The target is an MmcQ/YjbR family DNA-binding protein: MDARAVQDLVLRLPGAEEHEGWAGQPAYKVRKKGFAYLSEDESTLFLKALREEQQAMIAENPEVYASWWESGRFGWLSIDLAGADDEEVAELITEAWRLNAPKYLIAQLEPE

The starting nanobody, numbered sequentially along its chain, is: EVQLVESGGGLVQAGGSLRLSCVASGIDFGLFLMAWYRQPPGNERDWVATIAPDGTYYADSVKGRFTVSRDNAKNTLYLQMNSLEPEDTATYYCWDFFDDIWGQGTLVTVSS

Predicted structure:
Amino acid sequence: MDARAVQDLVLRLPGAEEHEGWAGQPAYKVRKKGFAYLSEDESTLFLKALREEQQAMIAENPEVYASWWESGRFGWLSIDLAGADDEEVAELITEAWRLNAPKYLIAQLEPE
Amino acid sequence: EVQLVESGGGLVQAGGSLRLSCVASGIDFGLFLMAWYRQPPGNERDWVATIAPDGTYYADSVKGRFTVSRDNAKNTLYLQMNSLEPEDTATYYCWDFFDDIWGQGTLVTVSS
């Protein structure tokens, strides 16, 4: 998956907004809370994740997934986009968004 | 809730050095994307430096003189300021990009 595919996928999520950082690289927020960041060269995606999920991903594929930071129940999962499975990344992006999104936005994606 | 508290400001002569600290606290604190800004007297708040997972970034006016760093074990962001000039006089703020949280600031005065 490349940076354009990440952008397209993120911007389909309810309430997701693209923000330009200090060096022009895209970052993504929902309700003013960040959940995704692309590195300056766009090769690495950083996602908010539950700590247990982060540890499981790293254990399964440490050449693609790494831990950047952990605090409380959350951390930031580093993803090498060239090596990552596209469907897996898409699920991880959606989960990162869900961690920050209010219930009324989640309902727009997953109506009952 | 996340809180940021800056310290280390003071009066210093031109050519001197100071090290600023920004201590973060909170249950879901993320030290992922942190920045230093400064507001000179009577002026707008200007970006100084950013620490991100993919590296550090600096405004042209401080490159080679300022170094941003972090100590994850202490939840602390640092700004090492060397070769200070009177134009560096400002209130310095730390900023958590993803939580959109600012500290209260610490005043640095550089005398000629």

All structures and binding effects here are computed rather than measured, so they could be mistaken.

Round 1 tries Leu31Ile and Pro53Glu in the binder. Benchmarked against the parent (the best design so far), this variant ranks far lower for predicted binding. Leu31 in CDR1 has no steady contact, but Pro53 in CDR2 rests against target Tyr37, Phe46 and Trp68, with a backbone hydrogen bond to Trp68. The variant cannot be placed reliably. A charged glutamate probably suits that aromatic patch poorly, though neither edit is tested alone.

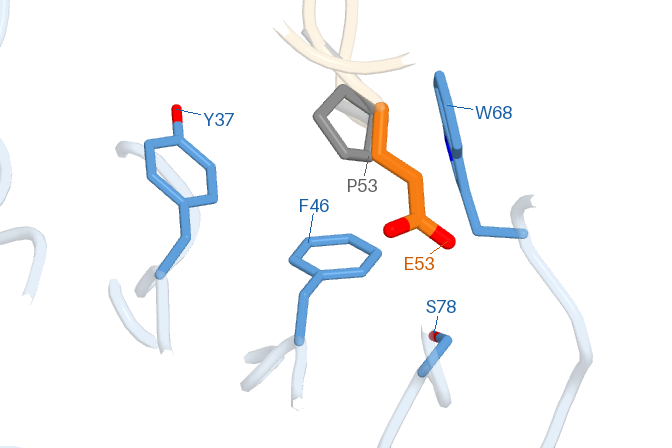
Pro53Glu is overlaid on the parent's pose near target Tyr37, Phe46 and Trp68, with the old side chain gray, the new one orange and target residues blue. Here and below, any dashes link polar atoms that lie close in one sampled model; only those that persist from model to model count as bonds in the text.

Round 2 makes Asp100Ser in CDR3. In terms of predicted binding, the edit leaves the binder inferior to the parent. Asp100 only grazes target Lys32, whereas serine sits against it and hydrogen-bonds to its backbone and to target Lys29. However, the pose shifts, and binder Pro53 loses target Tyr37, Phe46 and its bond to Trp68. Those losses may outweigh the local gain.

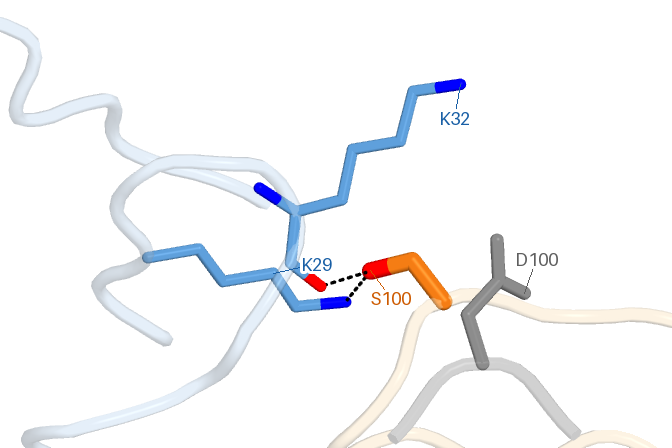
Asp100Ser is shown with target Lys29 and Lys32.

Round 3 pairs Ile27Leu with Tyr57Leu. Honestly, the modelled mutant looks like a big step backward. Ile27 in CDR1 only brushes target Ser71, while Tyr57 in CDR2 lies against target Trp22 and Glu40. No dependable pose emerges, so losing the broad tyrosine ring is only the likelier explanation.

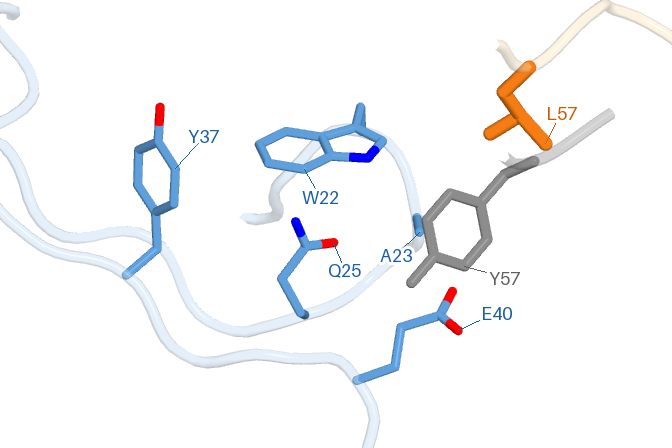
Tyr57Leu is shown among target Trp22, Ala23, Gln25, Tyr37 and Glu40.

Round 4 combines Leu31Ile and Leu33Phe in CDR1. Against the parent, the variant ranks far lower for computed binding. Leu33 fits against target Trp22 and Tyr37, where a rigid phenyl ring may be too bulky. The variant's placement is uncertain, though, and Leu31Ile could contribute despite that position's lack of steady contacts.

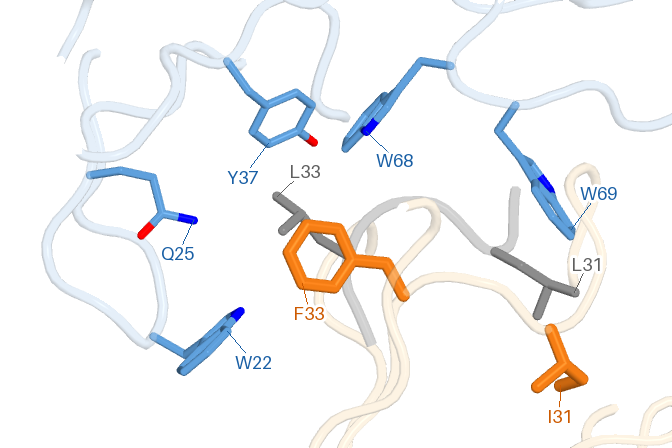
Leu33Phe and Leu31Ile appear with target Trp22, Gln25, Tyr37, Trp68 and Trp69.

Round 5 tests Phe97Leu in CDR3. For binding the target, this edit is expected to make the binder inferior to the parent. Phe97 contacts target His19, Ala27 and Lys29, and its backbone hydrogen-bonds to that lysine. With leucine, no convincing complex forms, suggesting that the ring's size or flatness matters beyond hydrophobicity.

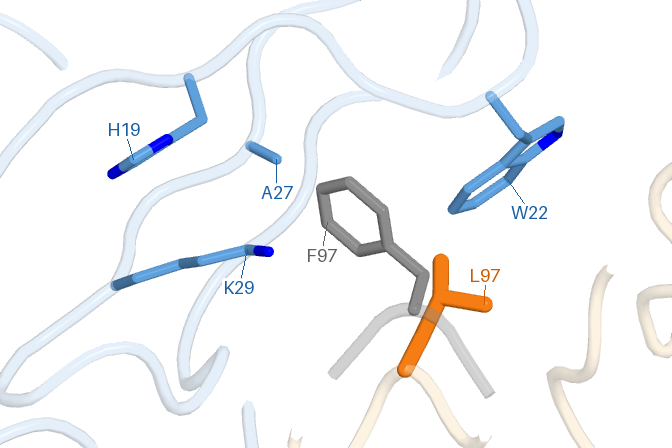
Phe97Leu is shown beside target His19, Trp22, Ala27 and Lys29.

Round 6 makes Asp99Glu, also in CDR3. Honestly, the prediction looks like a wash, so the parent stays. Aspartate forms a salt bridge with target Lys33, while the longer glutamate only skims target Lys33 and Lys48. Either the bridge contributes little, or a new contact between binder Trp95 and target Trp22 compensates.

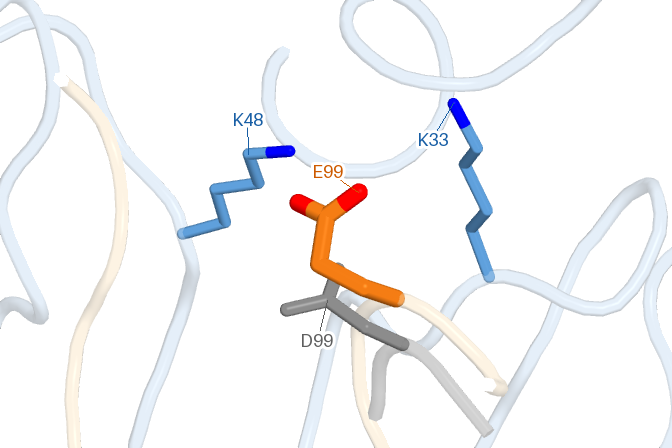
Asp99Glu appears with target Lys33 and Lys48.

Round 7 brings Asp28Glu and Phe29Thr into CDR1. Benchmarked against the parent, the variant ranks higher for predicted binding, and both edits carry forward. Position 28 remains peripheral. Phe29 hardly reaches target Trp69 and Ser71, but Thr29 settles against target Lys48 and Trp76, hydrogen-bonding to the latter through its backbone. The smaller residue plausibly lets the loop seat closer, although the edits are not separated.

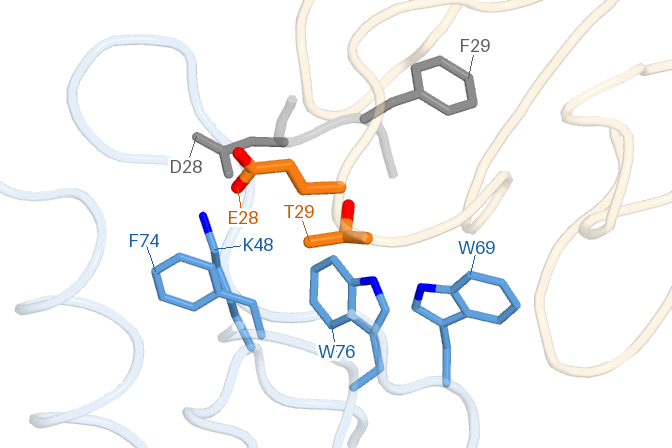
Phe29Thr and Asp28Glu are shown near target Lys48, Trp69, Phe74 and Trp76, with the old binder laid onto the new pose.

Round 8 tries Phe32Ala with Asp54Glu. In terms of modelled binding, the pair makes the binder inferior to the parent. Phe32 in CDR1 engages target Tyr37, Phe46, Trp68 and Trp76, while Asp54 in CDR2 hydrogen-bonds to target Tyr37 and the Glu40 backbone. In the shifted pose, Ala32 meets only target Trp69, and Glu54 only Trp68. Lost aromatic packing and lost hydrogen bonds could both matter.

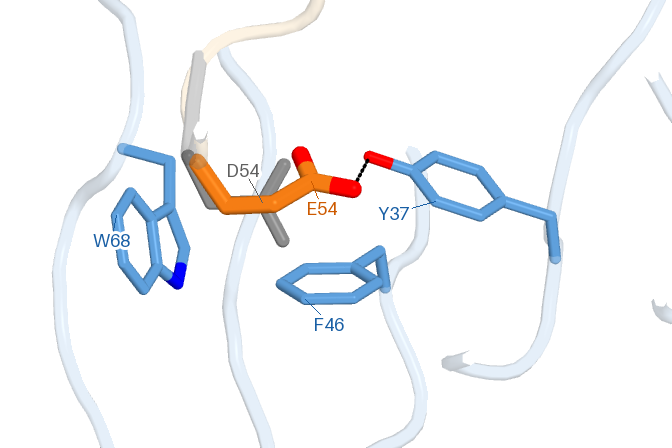
Asp54Glu is shown near target Tyr37, Phe46 and Trp68, with the old binder laid onto the new pose.

Round 9 combines Leu31Ser and Asp54Ile. Frankly, this mutant looks like a large predicted setback. Leu31 makes only glancing contact with target Trp68, while isoleucine cannot reproduce the side-chain hydrogen bonds of Asp54. That is a plausible cause, but there is no trustworthy pose to check it against.

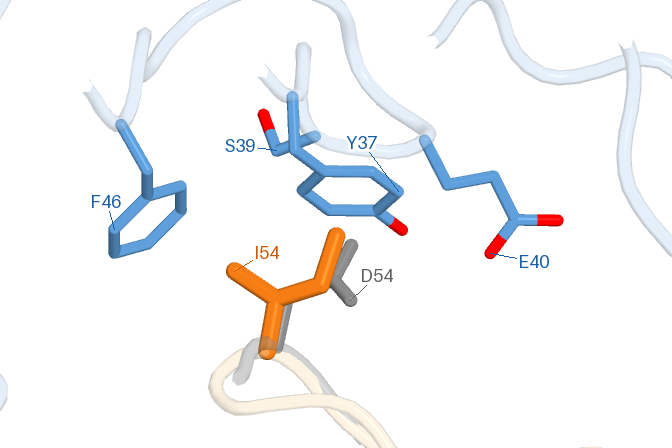
Asp54Ile is overlaid on the parent's pose beside target Tyr37, Ser39, Glu40 and Phe46.

Round 10 pairs Ala52Asp in CDR2 with Asp100Ser. Compared with the parent, the variant ranks higher for computed binding, and both edits are kept. Ser100 again replaces faint contacts with hydrogen bonds to target Lys29 and the Lys32 backbone. Ala52 leans on target Tyr37, whereas Asp52 just brushes Trp68 in a shifted pose that also separates binder Thr29 from target Trp76. Since Asp100Ser alone hurts in round 2, context seems important, and the contacts don't fully explain the gain.

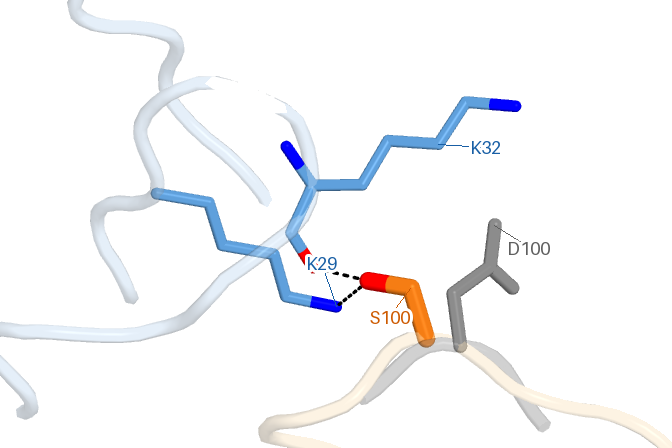
Asp100Ser appears beside target Lys29 and Lys32.

Round 11 makes Asp52Ser and Ser100Asn. For binding the target, these edits are predicted to leave the binder far inferior to the parent. The pose moves, and Ser52 picks up target Tyr37. Asn100 still touches target Lys32 but lacks serine's hydrogen bonds, perhaps because the larger amide fits poorly. Removing the charge at position 52 may also cost something.

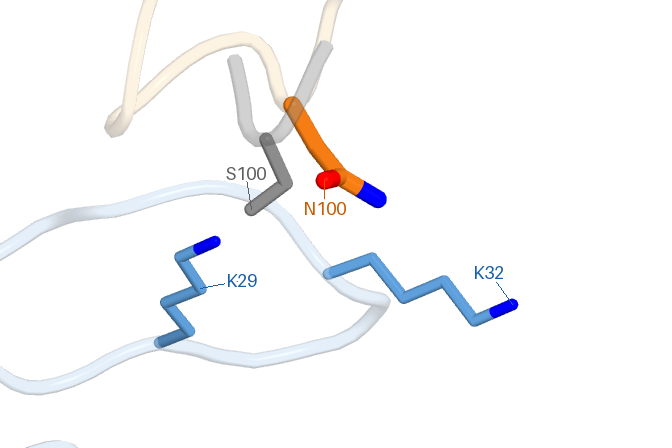
Ser100Asn is shown with target Lys29 and Lys32.

Round 12 tests Leu33Ile. Honestly, the modelled mutant looks like an improvement, and it becomes the parent. Leu33 at this stage touches only target Tyr37, whereas isoleucine reaches Trp22 as well. The pose shifts, restoring binder Thr29 to target Lys48 and Trp76, and binder Asp52 now hydrogen-bonds to target Gln25 and Tyr37. Branching closer to the backbone, with no added bulk, seems to seat the whole interface better.

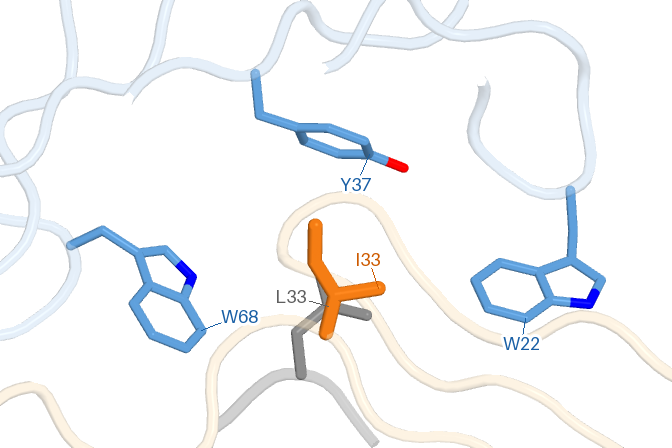
Leu33Ile appears with target Trp22, Tyr37 and Trp68.

Round 13 combines Asp54Glu and Ser100Asp. Benchmarked against the parent, the variant ranks far lower for predicted binding. Position 54 trades target Ser39 and the Glu40 backbone for a hydrogen bond to Trp68. Asp100 rests on target Lys32 without serine's hydrogen bonds, so a complementary charge appears to be no substitute for geometry here. Either edit could be responsible.

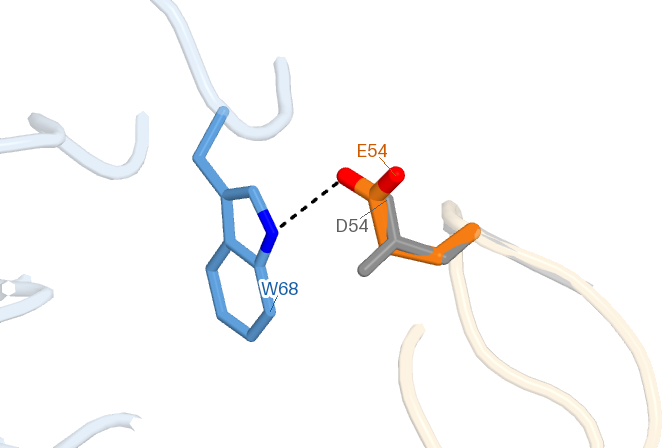
Asp54Glu is shown beside target Trp68, with the old binder laid onto the new pose.

Round 14 tries Thr50Gln in CDR2 with Ser100Gln. In terms of computed binding, the pair makes the binder far inferior to the parent. Gln50 retains threonine's packing and hydrogen bond with target Trp22, but Gln100 loses serine's bonds and scarcely reaches target Lys29. Binder Ile33 also loses target Trp22, and binder Asp54 ends up near the like-charged target Glu40. The longer side chains may disturb a close fit.

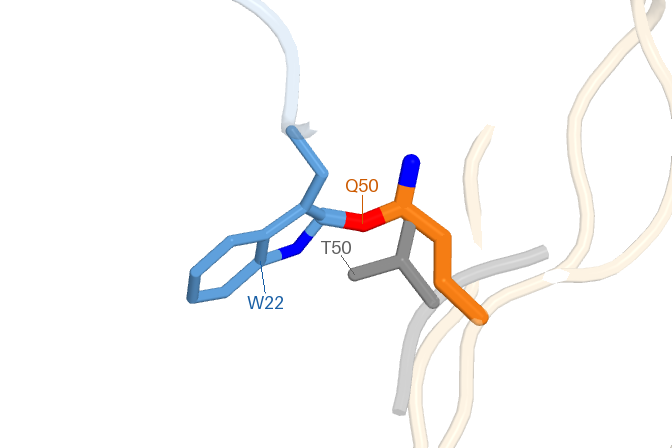
Thr50Gln is shown against target Trp22.

Round 15 makes Asp52Glu and Tyr57His. Honestly, the prediction looks like a major step backward. Glu52 preserves the hydrogen bonds to target Gln25 and Tyr37. Tyr57 now touches target Ala23 and hydrogen-bonds to Gln25 and Glu40, whereas the shorter histidine only lies against Trp22. Binder Asp54 again approaches target Glu40. Losing tyrosine's reach is a reasonable suspect, though Glu52 isn't cleared.

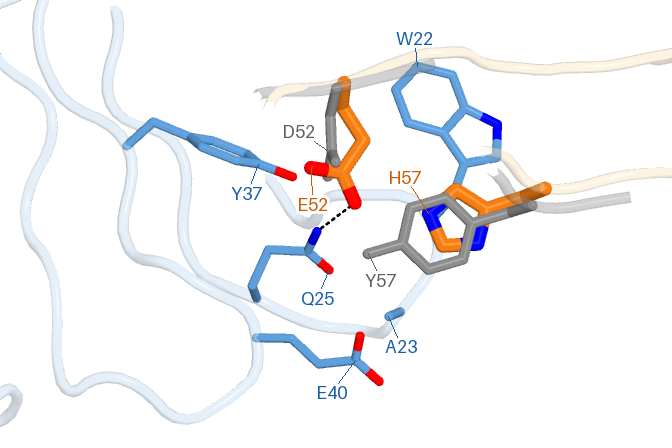
Tyr57His and Asp52Glu appear among target Trp22, Ala23, Gln25, Tyr37 and Glu40.

Round 16 pairs Thr29Ile with Leu31Tyr. Set against the parent, the variant ranks far lower for modelled binding. Thr29 sits on target Lys48 and Trp76, and Leu31 grazes target Trp68. Both replacements are larger and might crowd CDR1, but the complex is too uncertain to tell.

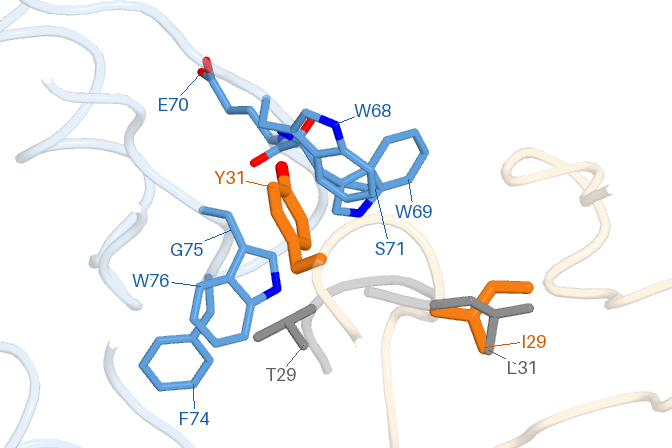
Thr29Ile and Leu31Tyr are overlaid on the parent's pose near target Trp68, Trp69, Ser71, Phe74 and Trp76.

Round 17 combines Phe32Trp and Pro53Leu. For binding the target, the edits are expected to make the binder far inferior to the parent. The original residues share target Tyr37, Phe46 and Trp68, and the variant finds no reliable placement. Extra bulk may overfill that patch, and removing proline may loosen CDR2.

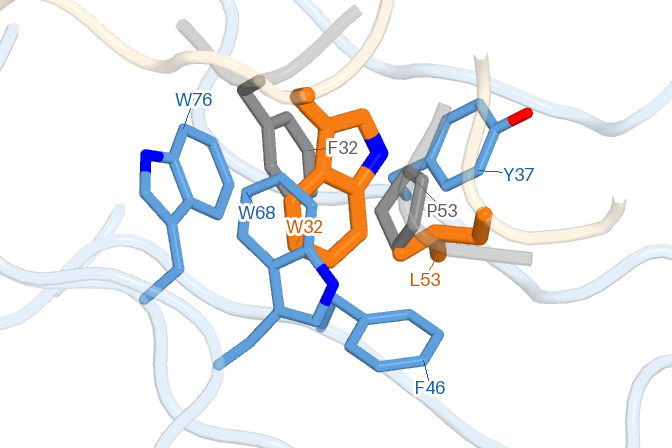
Phe32Trp and Pro53Leu are shown with target Tyr37, Phe46, Trp68 and Trp76.

The best design overall comes from round 12 and carries Asp28Glu, Phe29Thr, Leu33Ile, Ala52Asp and Asp100Ser. It ranks far above the start for predicted binding, with a confidently modelled interface. Its sequence is: EVQLVESGGGLVQAGGSLRLSCVASGIETGLFIMAWYRQPPGNERDWVATIDPDGTYYADSVKGRFTVSRDNAKNTLYLQMNSLEPEDTATYYCWDFFDSIWGQGTLVTVSS

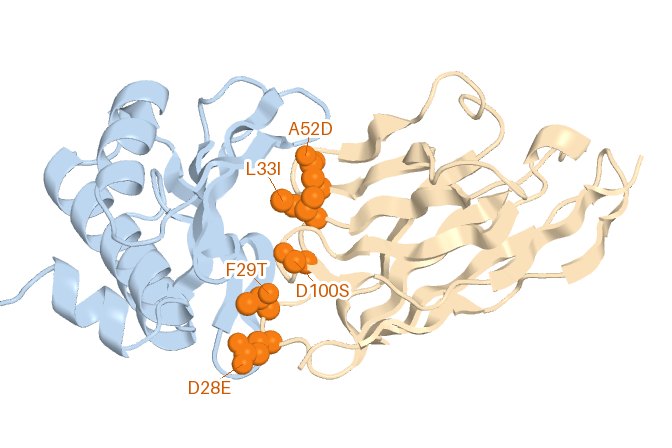
The whole final complex shows the target in pale blue, the binder in pale orange and the side chains that differ from the start as orange spheres.

The predictions favor a binder that fits closely against this target's exposed aromatics. Binder Phe32 and Pro53 cover target Tyr37, Phe46 and Trp68, while binder Ile33, Trp47, Thr50, Trp95 and Phe97 gather around target Trp22. Single edits support isoleucine at 33 and an aromatic ring at 97. Binder Phe98, never varied, adds broad packing and a backbone hydrogen bond to target Gly34.

Around that core, the predictions favor short polar side chains: Thr29 by target Trp76, Asp52 by target Gln25 and Tyr37, Asp54 at the target's Glu40 backbone and, in this background, Ser100 by target Lys29 and Lys32. Binder Tyr57 supplies the longer reach to target Gln25 and Glu40. The changes to avoid, mostly inferred from paired edits, are enlarging the core residues, removing rings at 32, 57 or 97, replacing Pro53, and lengthening the side chains at 54 or 100.